# A helical minibinder against a Stage 0 sporulation protein A homolog

The starting design is a 67-residue minibinder that lays two helices against its target, a Stage 0 sporulation protein A homolog from Eubacteriales.

Target sequence: MKRVLLINDSKLENAIMKDMLSSINYEVSTTDEYHAIKAVQDFCPDYIITNYIMKEINGDQLAAVIKVQYPNVKCIISSSNPIDIGNFDRKKINAVIKTPIDRNELKRVLENVSNENAAKQVDSEAIESNKHCNKCGKLLDFNFGTYFFCPFCGNKI

Starting binder: NEEEFSLSGISDEDLRDLLRIILSMIRKRKKRKAKKDDDDDDDDKKFFELIMSLINILAAFMAAASQ

Backbone model:
């Protein structure tokens, strides 16, 4: 059973997400930003899901700290506002999610993050139909399917 | 125990990122304190403990990189 550590200063948001993840067969522990580093050590999660904007440290910064010590942990940022994964270092941040999120989409995100290396191999076999932005020409990453705007230049897709 | 501490591909860039994060946290807290509407001093202890844990992580990686 895979382990998810939830990092949020909202006990209500942690409880909601914990209930959802438990319903899809994940083992879940909850913490806040002050206790997250020790919680990773104690719980040994396969994933962290951290809130983005927090009081002392933002979730992307906290994930970077954790990834330095535990490079195999998959790091996911959650936010109630739309955020673009292109704003983050993909070596450190494996996915972003917008809350509220339904159970099926959450399950799909975690499965995609788990399969990222295998998906790159599969995507290589399907690369012949790769999509490029019509304005800047950069290759669009289909990790989460549809883009509304190019993450590099902002052009509407 | 020191030899058990693994260098998991730590780069100079990773060390600089850690320092930048620590400085960012300090600036963020200084800005919040300057508003003078934050009267919950229990957070000072928790913040200090968090910052010290980050500084200790940074120091451990700097020591390992110098070997």
């Amino acid at each position: 059973m895979k382990r998810v550590l939830l990092i949020n200063d909202s006990k209500l948001e942690n409880a909601i997400m914990k209930d959802m993840l438990s319903s899809i067969n994940y083992e879940v522990s909850t913490t806040d930003e002050y206790h997250a580093i020790k919680a990773v050590q104690d719980f040994c999660p396969d994933y962290i899901i951290t809130n983005y904007i927090m009081k002392e440290i933002n979730g992307d910064q906290l994930a970077a700290v954790i990834k330095v010590q535990y490079p195999n942990v998959k790091c996911i940022i959650s936010s109630s506002n739309p955020i673009d994964i292109g704003n983050f270092d993909r070596k450190k941040i494996n996915a972003v999610i917008k809350t509220p999120i339904d159970r099926n989409e959450l399950k799909r995100v975690l499965e995609n993050v788990s399969n990222e290396n295998a998906a790159k191999q599969v995507d290589s076999e399907a690369i012949e139909s790769n999509k490029h932005c019509n304005k800047c020409g950069k290759l669009l990453d289909f990790n989460f399917g549809t883009y509304f705007f190019c993450p590099f230049c902002g052009n509407k897709i | 125990n020191e030899e058990e501490f693994s260098l998991s591909g730590i780069s100079d860039e990773d060390l600089r990122d850690l320092l930048r994060i620590i400085l960012s946290m300090i600036r963020k807290r200084k800005k919040r304190k300057a508003k003078k509407d934050d009267d919950d001093d229990d957070d000072d202890k928790k913040f200090f403990e968090l910052i010290m844990s980050l500084i200790n992580i940074l120091a451990a990686f700097m020591a390992a990189a110098s070997q």

The binder's Leu18, Ile21, Leu54 and Phe61 cover the target's helical patch at Val65 and Val68. Nearby, binder Lys28, Arg29, Arg32 and Asp43 make polar contacts with the target loop from Met54 to Asn58. All structures and outcomes here are computed; none is measured. Each candidate is made from, and compared with, the reference, the best design so far. Mutations are always in the binder.

## The two helical faces

The first candidate, with valine in place of Ile21, glutamine in place of Arg29 and tyrosine in place of Arg32, ranks far worse. In the reference, Ile21 rests against target Ile57, Gln61 and Val65, and both arginines pair with target Glu56. The candidate has no reliable pose, so lost charge and reduced bulk remain only possible causes.

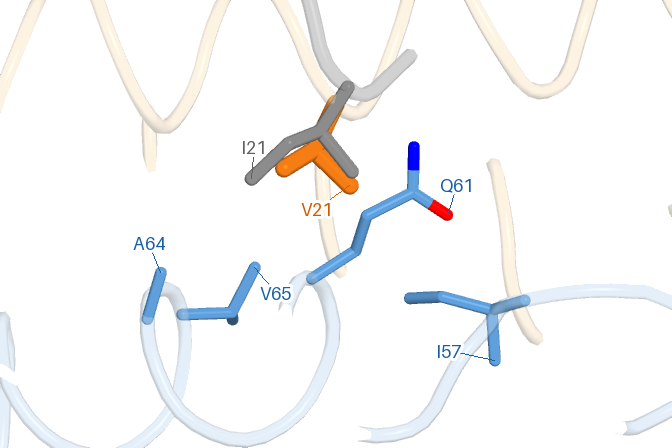
Valine in place of Ile21 near target Ile57, Gln61 and Val65, with the old side chain gray, the new one orange and target residues blue. In every panel, a dashed line is a polar contact in that particular model; a bond that most other predictions lack is treated as absent in the text.

Glutamate in place of Asp14, tyrosine in place of Leu18 and alanine in place of Lys28 are predicted to weaken binding. Tyr18 reaches target Val68 as well as Val65, but Glu14 drops the salt bridge to target Lys92. Alanine cannot make the lysine's hydrogen bonds to target Asn58 and the backbone of Met54 and Lys55. The polar losses may outweigh the added packing.

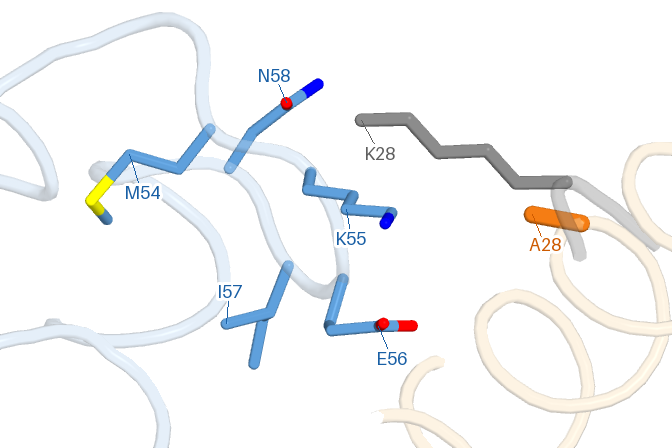
Alanine in place of Lys28, beside target Met54, Lys55 and Asn58.

With isoleucine in place of Leu18, lysine in place of Phe47 and asparagine in place of Phe61, the design ranks worse. Lys47 adds a salt bridge to target Glu56, and Ile18 trades target Val65 for Val68. Polar Asn61 only grazes Val68, which the phenyl ring covered, and binder Lys28 loses its bonds to the target backbone.

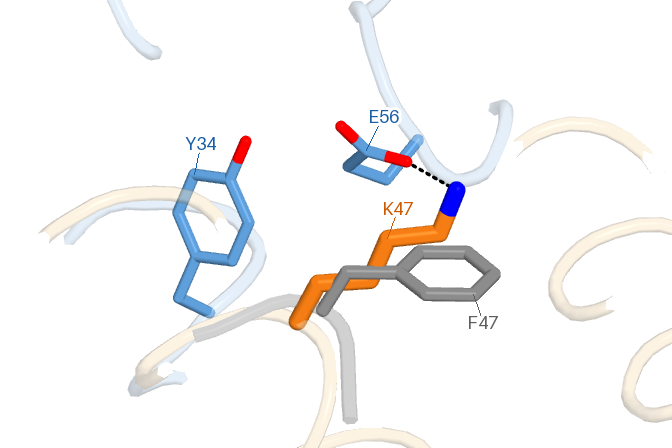
Lysine in place of Phe47, with target Tyr34 and Glu56.

Histidine in place of Arg29, together with isoleucine in place of Phe47, comes out far behind in the prediction. Ile47 still lies against target Glu56, but here His29 replaces the salt bridge to that residue with no lasting contact. Binder Lys28 again loses its backbone bonds, suggesting that this combination loosens the hold on the target loop.

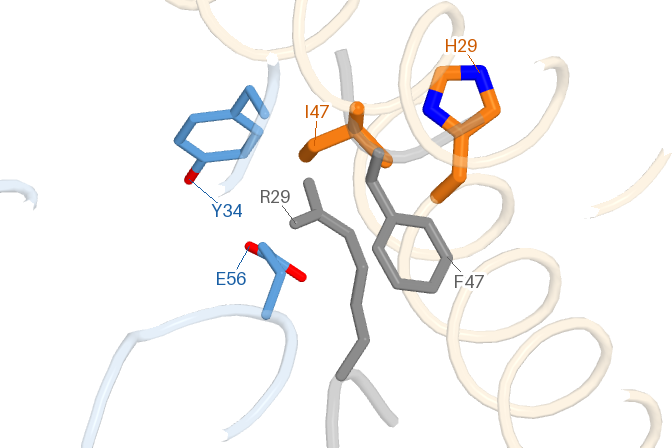
Isoleucine in place of Phe47 and histidine in place of Arg29, with target Tyr34 and Glu56.

A candidate carrying alanine in place of Lys28, glutamate in place of Arg32 and arginine in place of Leu54 is predicted to bind far worse. No dependable pose emerges. In the reference's geometry, it would remove the lysine's hydrogen bonds, set an acid beside target Glu56 and bring a charge against nonpolar target Val65, each a plausible liability.

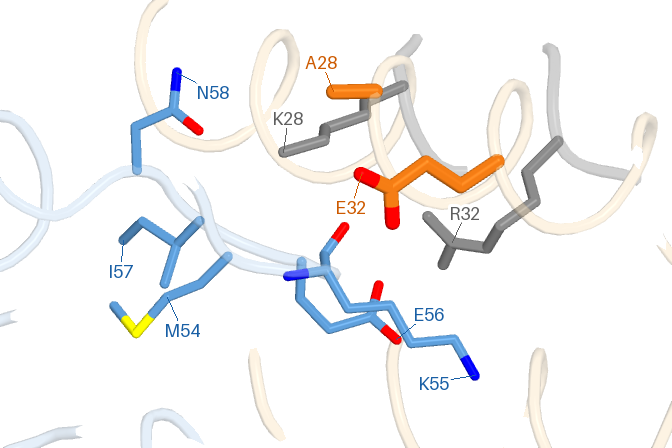
Alanine in place of Lys28 and glutamate in place of Arg32 near target Lys55 and Glu56, overlaid on the reference pose.

Tryptophan in place of Leu18, tyrosine in place of Ile21 and histidine in place of Ile57 rank far worse. The original aliphatic side chains fit against target Val65 and, for binder Ile57, against target Ile37 and Gln69. Several rings at once may crowd this surface, though the pose is too uncertain to tell.

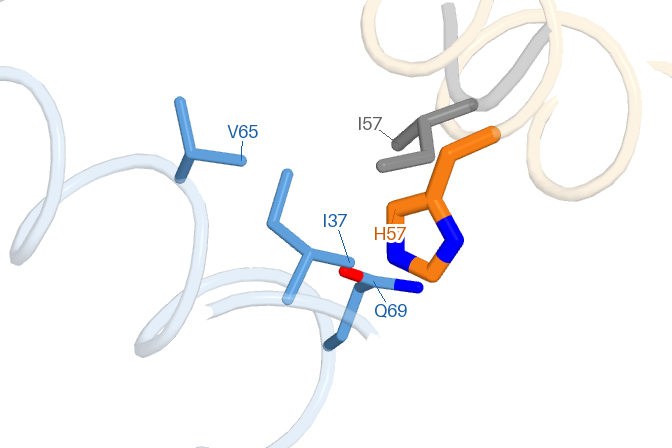
Histidine in place of binder Ile57 near target Ile37, Val65 and Gln69, overlaid on the reference pose.

## The binder's amino-terminal loop

Methionine in place of Glu3, proline in place of Phe5 and aspartate in place of Ser6 are predicted to strengthen binding, and this candidate becomes the reference. None of the old residues held the target steadily. Now Met3 nestles against target Cys44, Tyr70 and Val73, Pro5 against Gln69 and Tyr70, and Asp6 against Pro71. Met3 and Asp6 also make backbone-to-backbone hydrogen bonds with target Gln41 and Gln69, respectively. The gain probably comes from this added surface, with proline perhaps stiffening the loop.

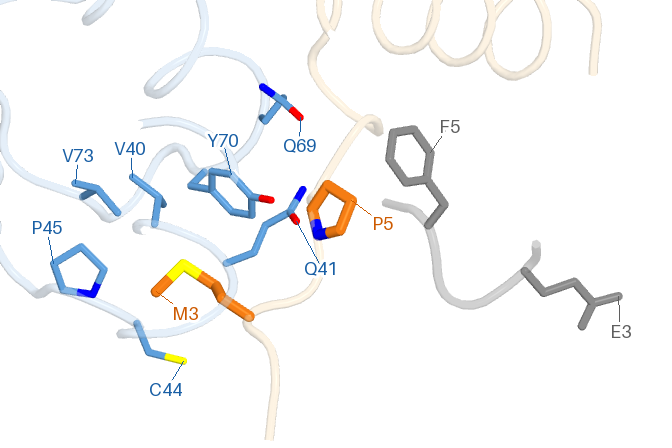
Methionine in place of Glu3 and proline in place of Phe5 near target Gln41, Cys44, Tyr70 and Val73, with the old binder overlaid on the new pose.

Asparagine in place of Glu2 and glutamate in place of Asp17 leave the ranking about level, and neither is kept. Asn2 removes a like-charge approach to target Asp42 but only skims the surface, while Glu17 gains a salt bridge to target Lys92. These apparent benefits do not explain the flat result.

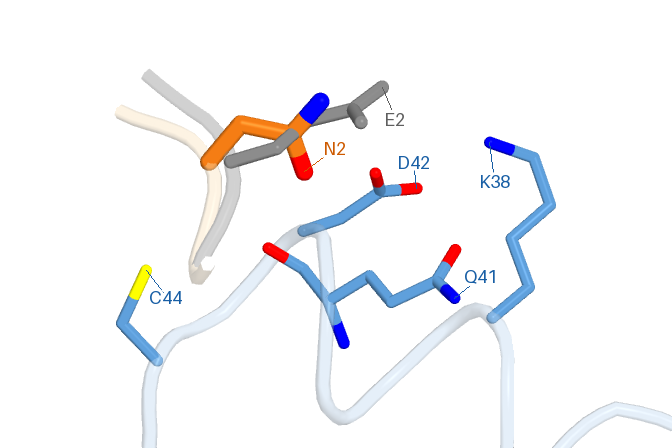
Asparagine in place of Glu2, near target Gln41, Asp42 and Cys44.

## Around target Val65 and Val68

Threonine in place of Asp14, glutamine in place of Arg32 and isoleucine in place of Leu54 are computed to be unfavorable. Ile54 preserves contact with target Val65. Thr14 gives up the salt bridge to target Lys92, although binder Asp17 takes it over. Gln32 keeps the hydrogen bond to the target's Lys55 backbone but cannot form a salt bridge with Glu56, a plausible cost.

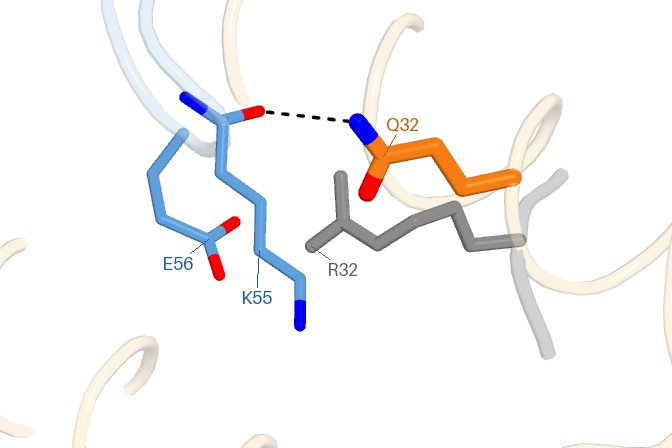
Glutamine in place of Arg32, with target Lys55 and Glu56.

The candidate with valine in place of Ile57 and methionine in place of Phe61 comes out ahead in the prediction and is the new reference. Val57 keeps target Gln69 but leaves Ile37, while Met61 keeps Val68 but leaves Gln69. Binder Ser24 gains a hydrogen bond to target Gln61. Smaller or more flexible nonpolar side chains may let the helices seat better, though the contacts alone do not establish this.

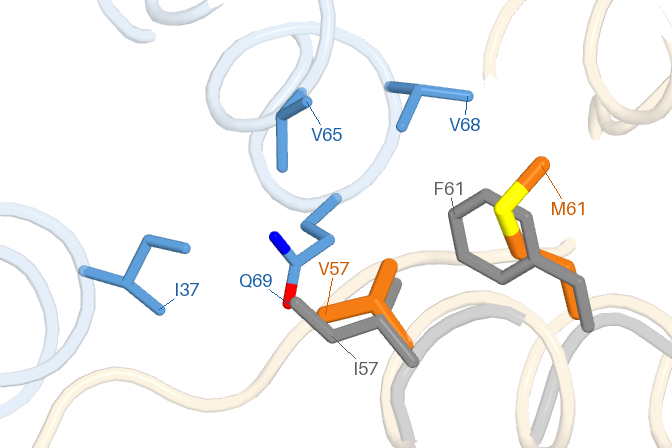
Valine in place of binder Ile57 and methionine in place of Phe61, with target Ile37, Val68 and Gln69.

## Around target Tyr34

Asparagine in place of Asp43 and phenylalanine in place of Lys46 are predicted to weaken binding greatly. Phe46 extends the lysine's contact with target Tyr34 to Ile37 and Ile57. Asn43 touches Tyr34 and hydrogen-bonds to target Glu56, but the salt bridge to target Lys55 is gone. That charge pair may matter more than the new packing, although neither mutation is tested alone.

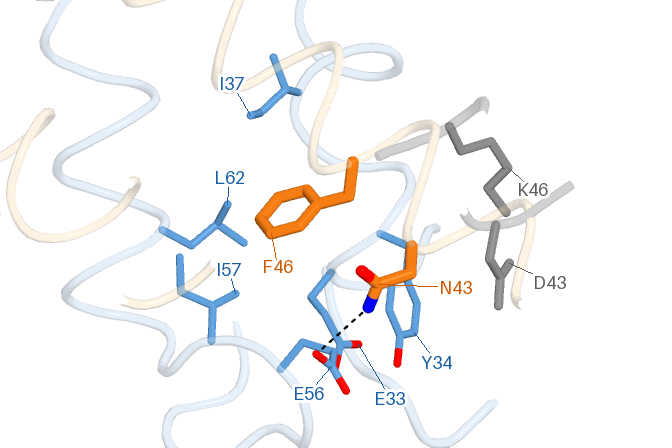
Phenylalanine in place of Lys46 and asparagine in place of Asp43 near target Tyr34, Ile37 and Glu56, with the old binder overlaid on the new pose.

Proline in place of Arg32, glutamate in place of Asp43 and threonine in place of Leu50 rank far worse. Glu43 retains the salt bridge to target Lys55. Pro32, however, loses the arginine's contacts with Lys55 and Glu56 and may distort its helix, and binder Lys28 lets go of the target backbone. Short Thr50 scarcely reaches target Tyr34, where leucine packed.

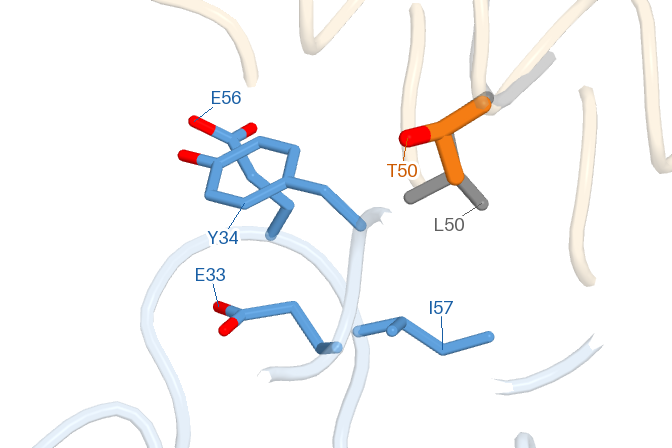
Threonine in place of Leu50, near target Glu33 and Tyr34.

With leucine in place of Pro5, glutamate in place of Leu7 and glutamine in place of Leu50, the binder falls far behind in the prediction. The pose shifts. Gln50 stays on target Tyr34 and adds hydrogen bonds to Glu33, but Leu5 and Glu7 no longer hold target Gln69, and binder Met3 loses target Gln41 and Cys44. The loosened binder loop is a likely cause.

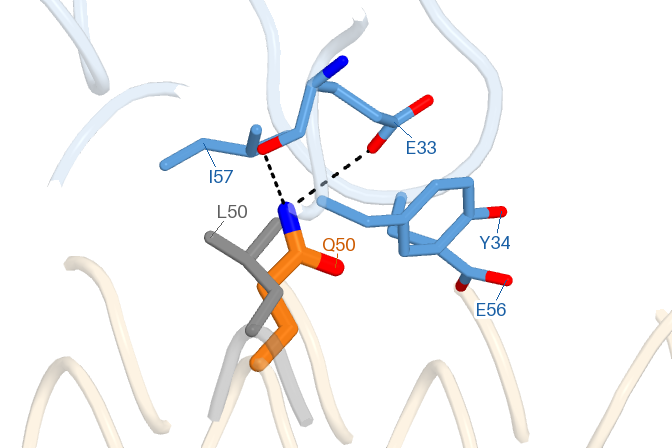
Glutamine in place of Leu50 near target Glu33 and Tyr34, with the old binder overlaid on the new pose.

## The loop and helix contacts together

Isoleucine in place of Glu4 and arginine in place of Lys28 make no clear difference to the ranking, so the reference stands. Either residue at position 4 merely brushes target Tyr70. Arg28 reproduces the lysine's hydrogen bonds to target Met54, Lys55 and Asn58, suggesting that either long, basic donor serves.

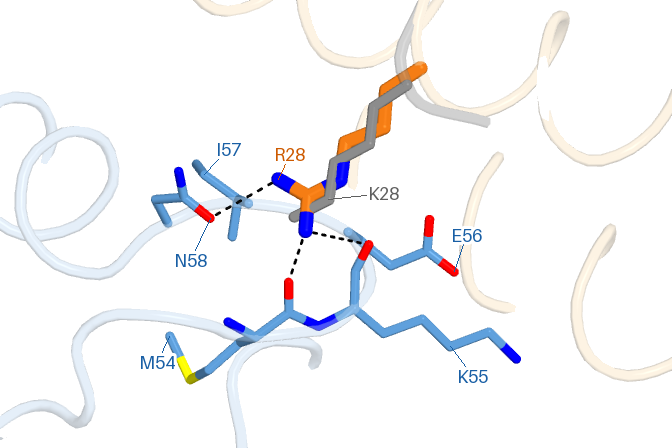
Arginine in place of Lys28, with target Met54, Lys55 and Asn58.

Tyrosine in place of Asn1, isoleucine in place of Met3 and tryptophan in place of Leu50 are predicted to bind far worse. The complex has no trustworthy pose. Asn1 had little contact to lose, but branched isoleucine may not follow methionine in among target Cys44, Tyr70 and Val73, and tryptophan may be too large beside target Tyr34.

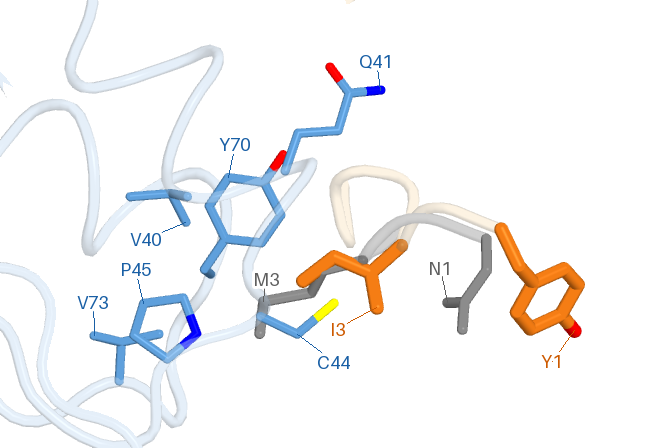
Isoleucine in place of Met3 and tyrosine in place of Asn1, near target Gln41, Cys44, Tyr70 and Val73.

Tyrosine in place of Leu7, histidine in place of Arg29 and isoleucine in place of Leu54 rank better and are carried forward. Tyr7 and Ile54 keep their predecessors' contacts with target Gln69 and Val65, and His29 exchanges the salt bridge to target Glu56 for a hydrogen bond. Binder Leu18 and Ile21 gain packing on Val65, which may explain the improvement. His29 and Ile54 each appeared in an earlier losing candidate, so their effect seems to depend on the accompanying residues.

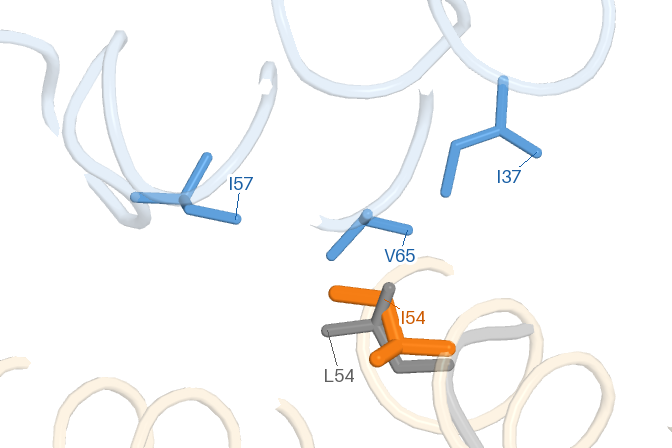
Isoleucine in place of Leu54, with target Ile37, Ile57 and Val65.

## What this target wants

This last candidate is the best overall, ranking far better than the start, with a confidently predicted interface. It carries Met3, Pro5, Asp6, Tyr7, His29, Ile54, Val57 and Met61.

Final binder: NEMEPDYSGISDEDLRDLLRIILSMIRKHKKRKAKKDDDDDDDDKKFFELIMSIINVLAAMMAAASQ

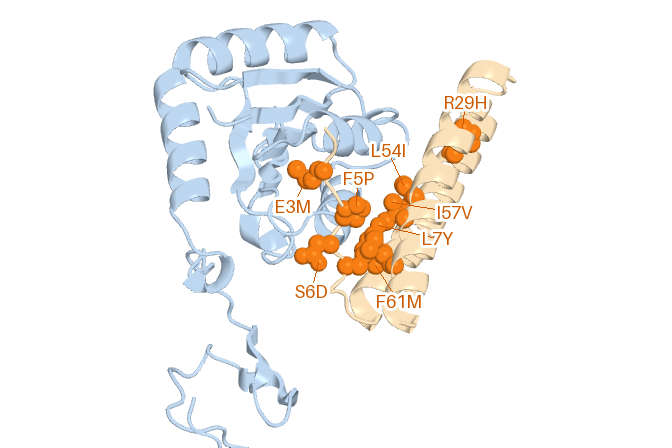
The final complex, with the target pale blue, the binder pale orange and side chains that differ from the start as orange spheres.

The predictions favor a binder loop that hydrogen-bonds to the target backbone at Gln41 and Gln69, with methionine at position 3 and proline at 5 against target Tyr70. Over target Val65, Val68 and Gln69, they favor moderately sized nonpolar side chains at binder positions 18, 21, 54, 57 and 61, and beside target Tyr34, leucine at 50. The target's Met54 to Asn58 loop is best met by lysine or arginine at 28, a hydrogen-bonding residue at 29, arginine at 32 and an acid at 43.

Since mutations come in groups, individual preferences remain inferences. The predictions argue against replacing Arg32 or Leu50, truncating Lys28, putting polar groups or several bulky rings on the valine patch, and giving up established polar contacts for extra packing.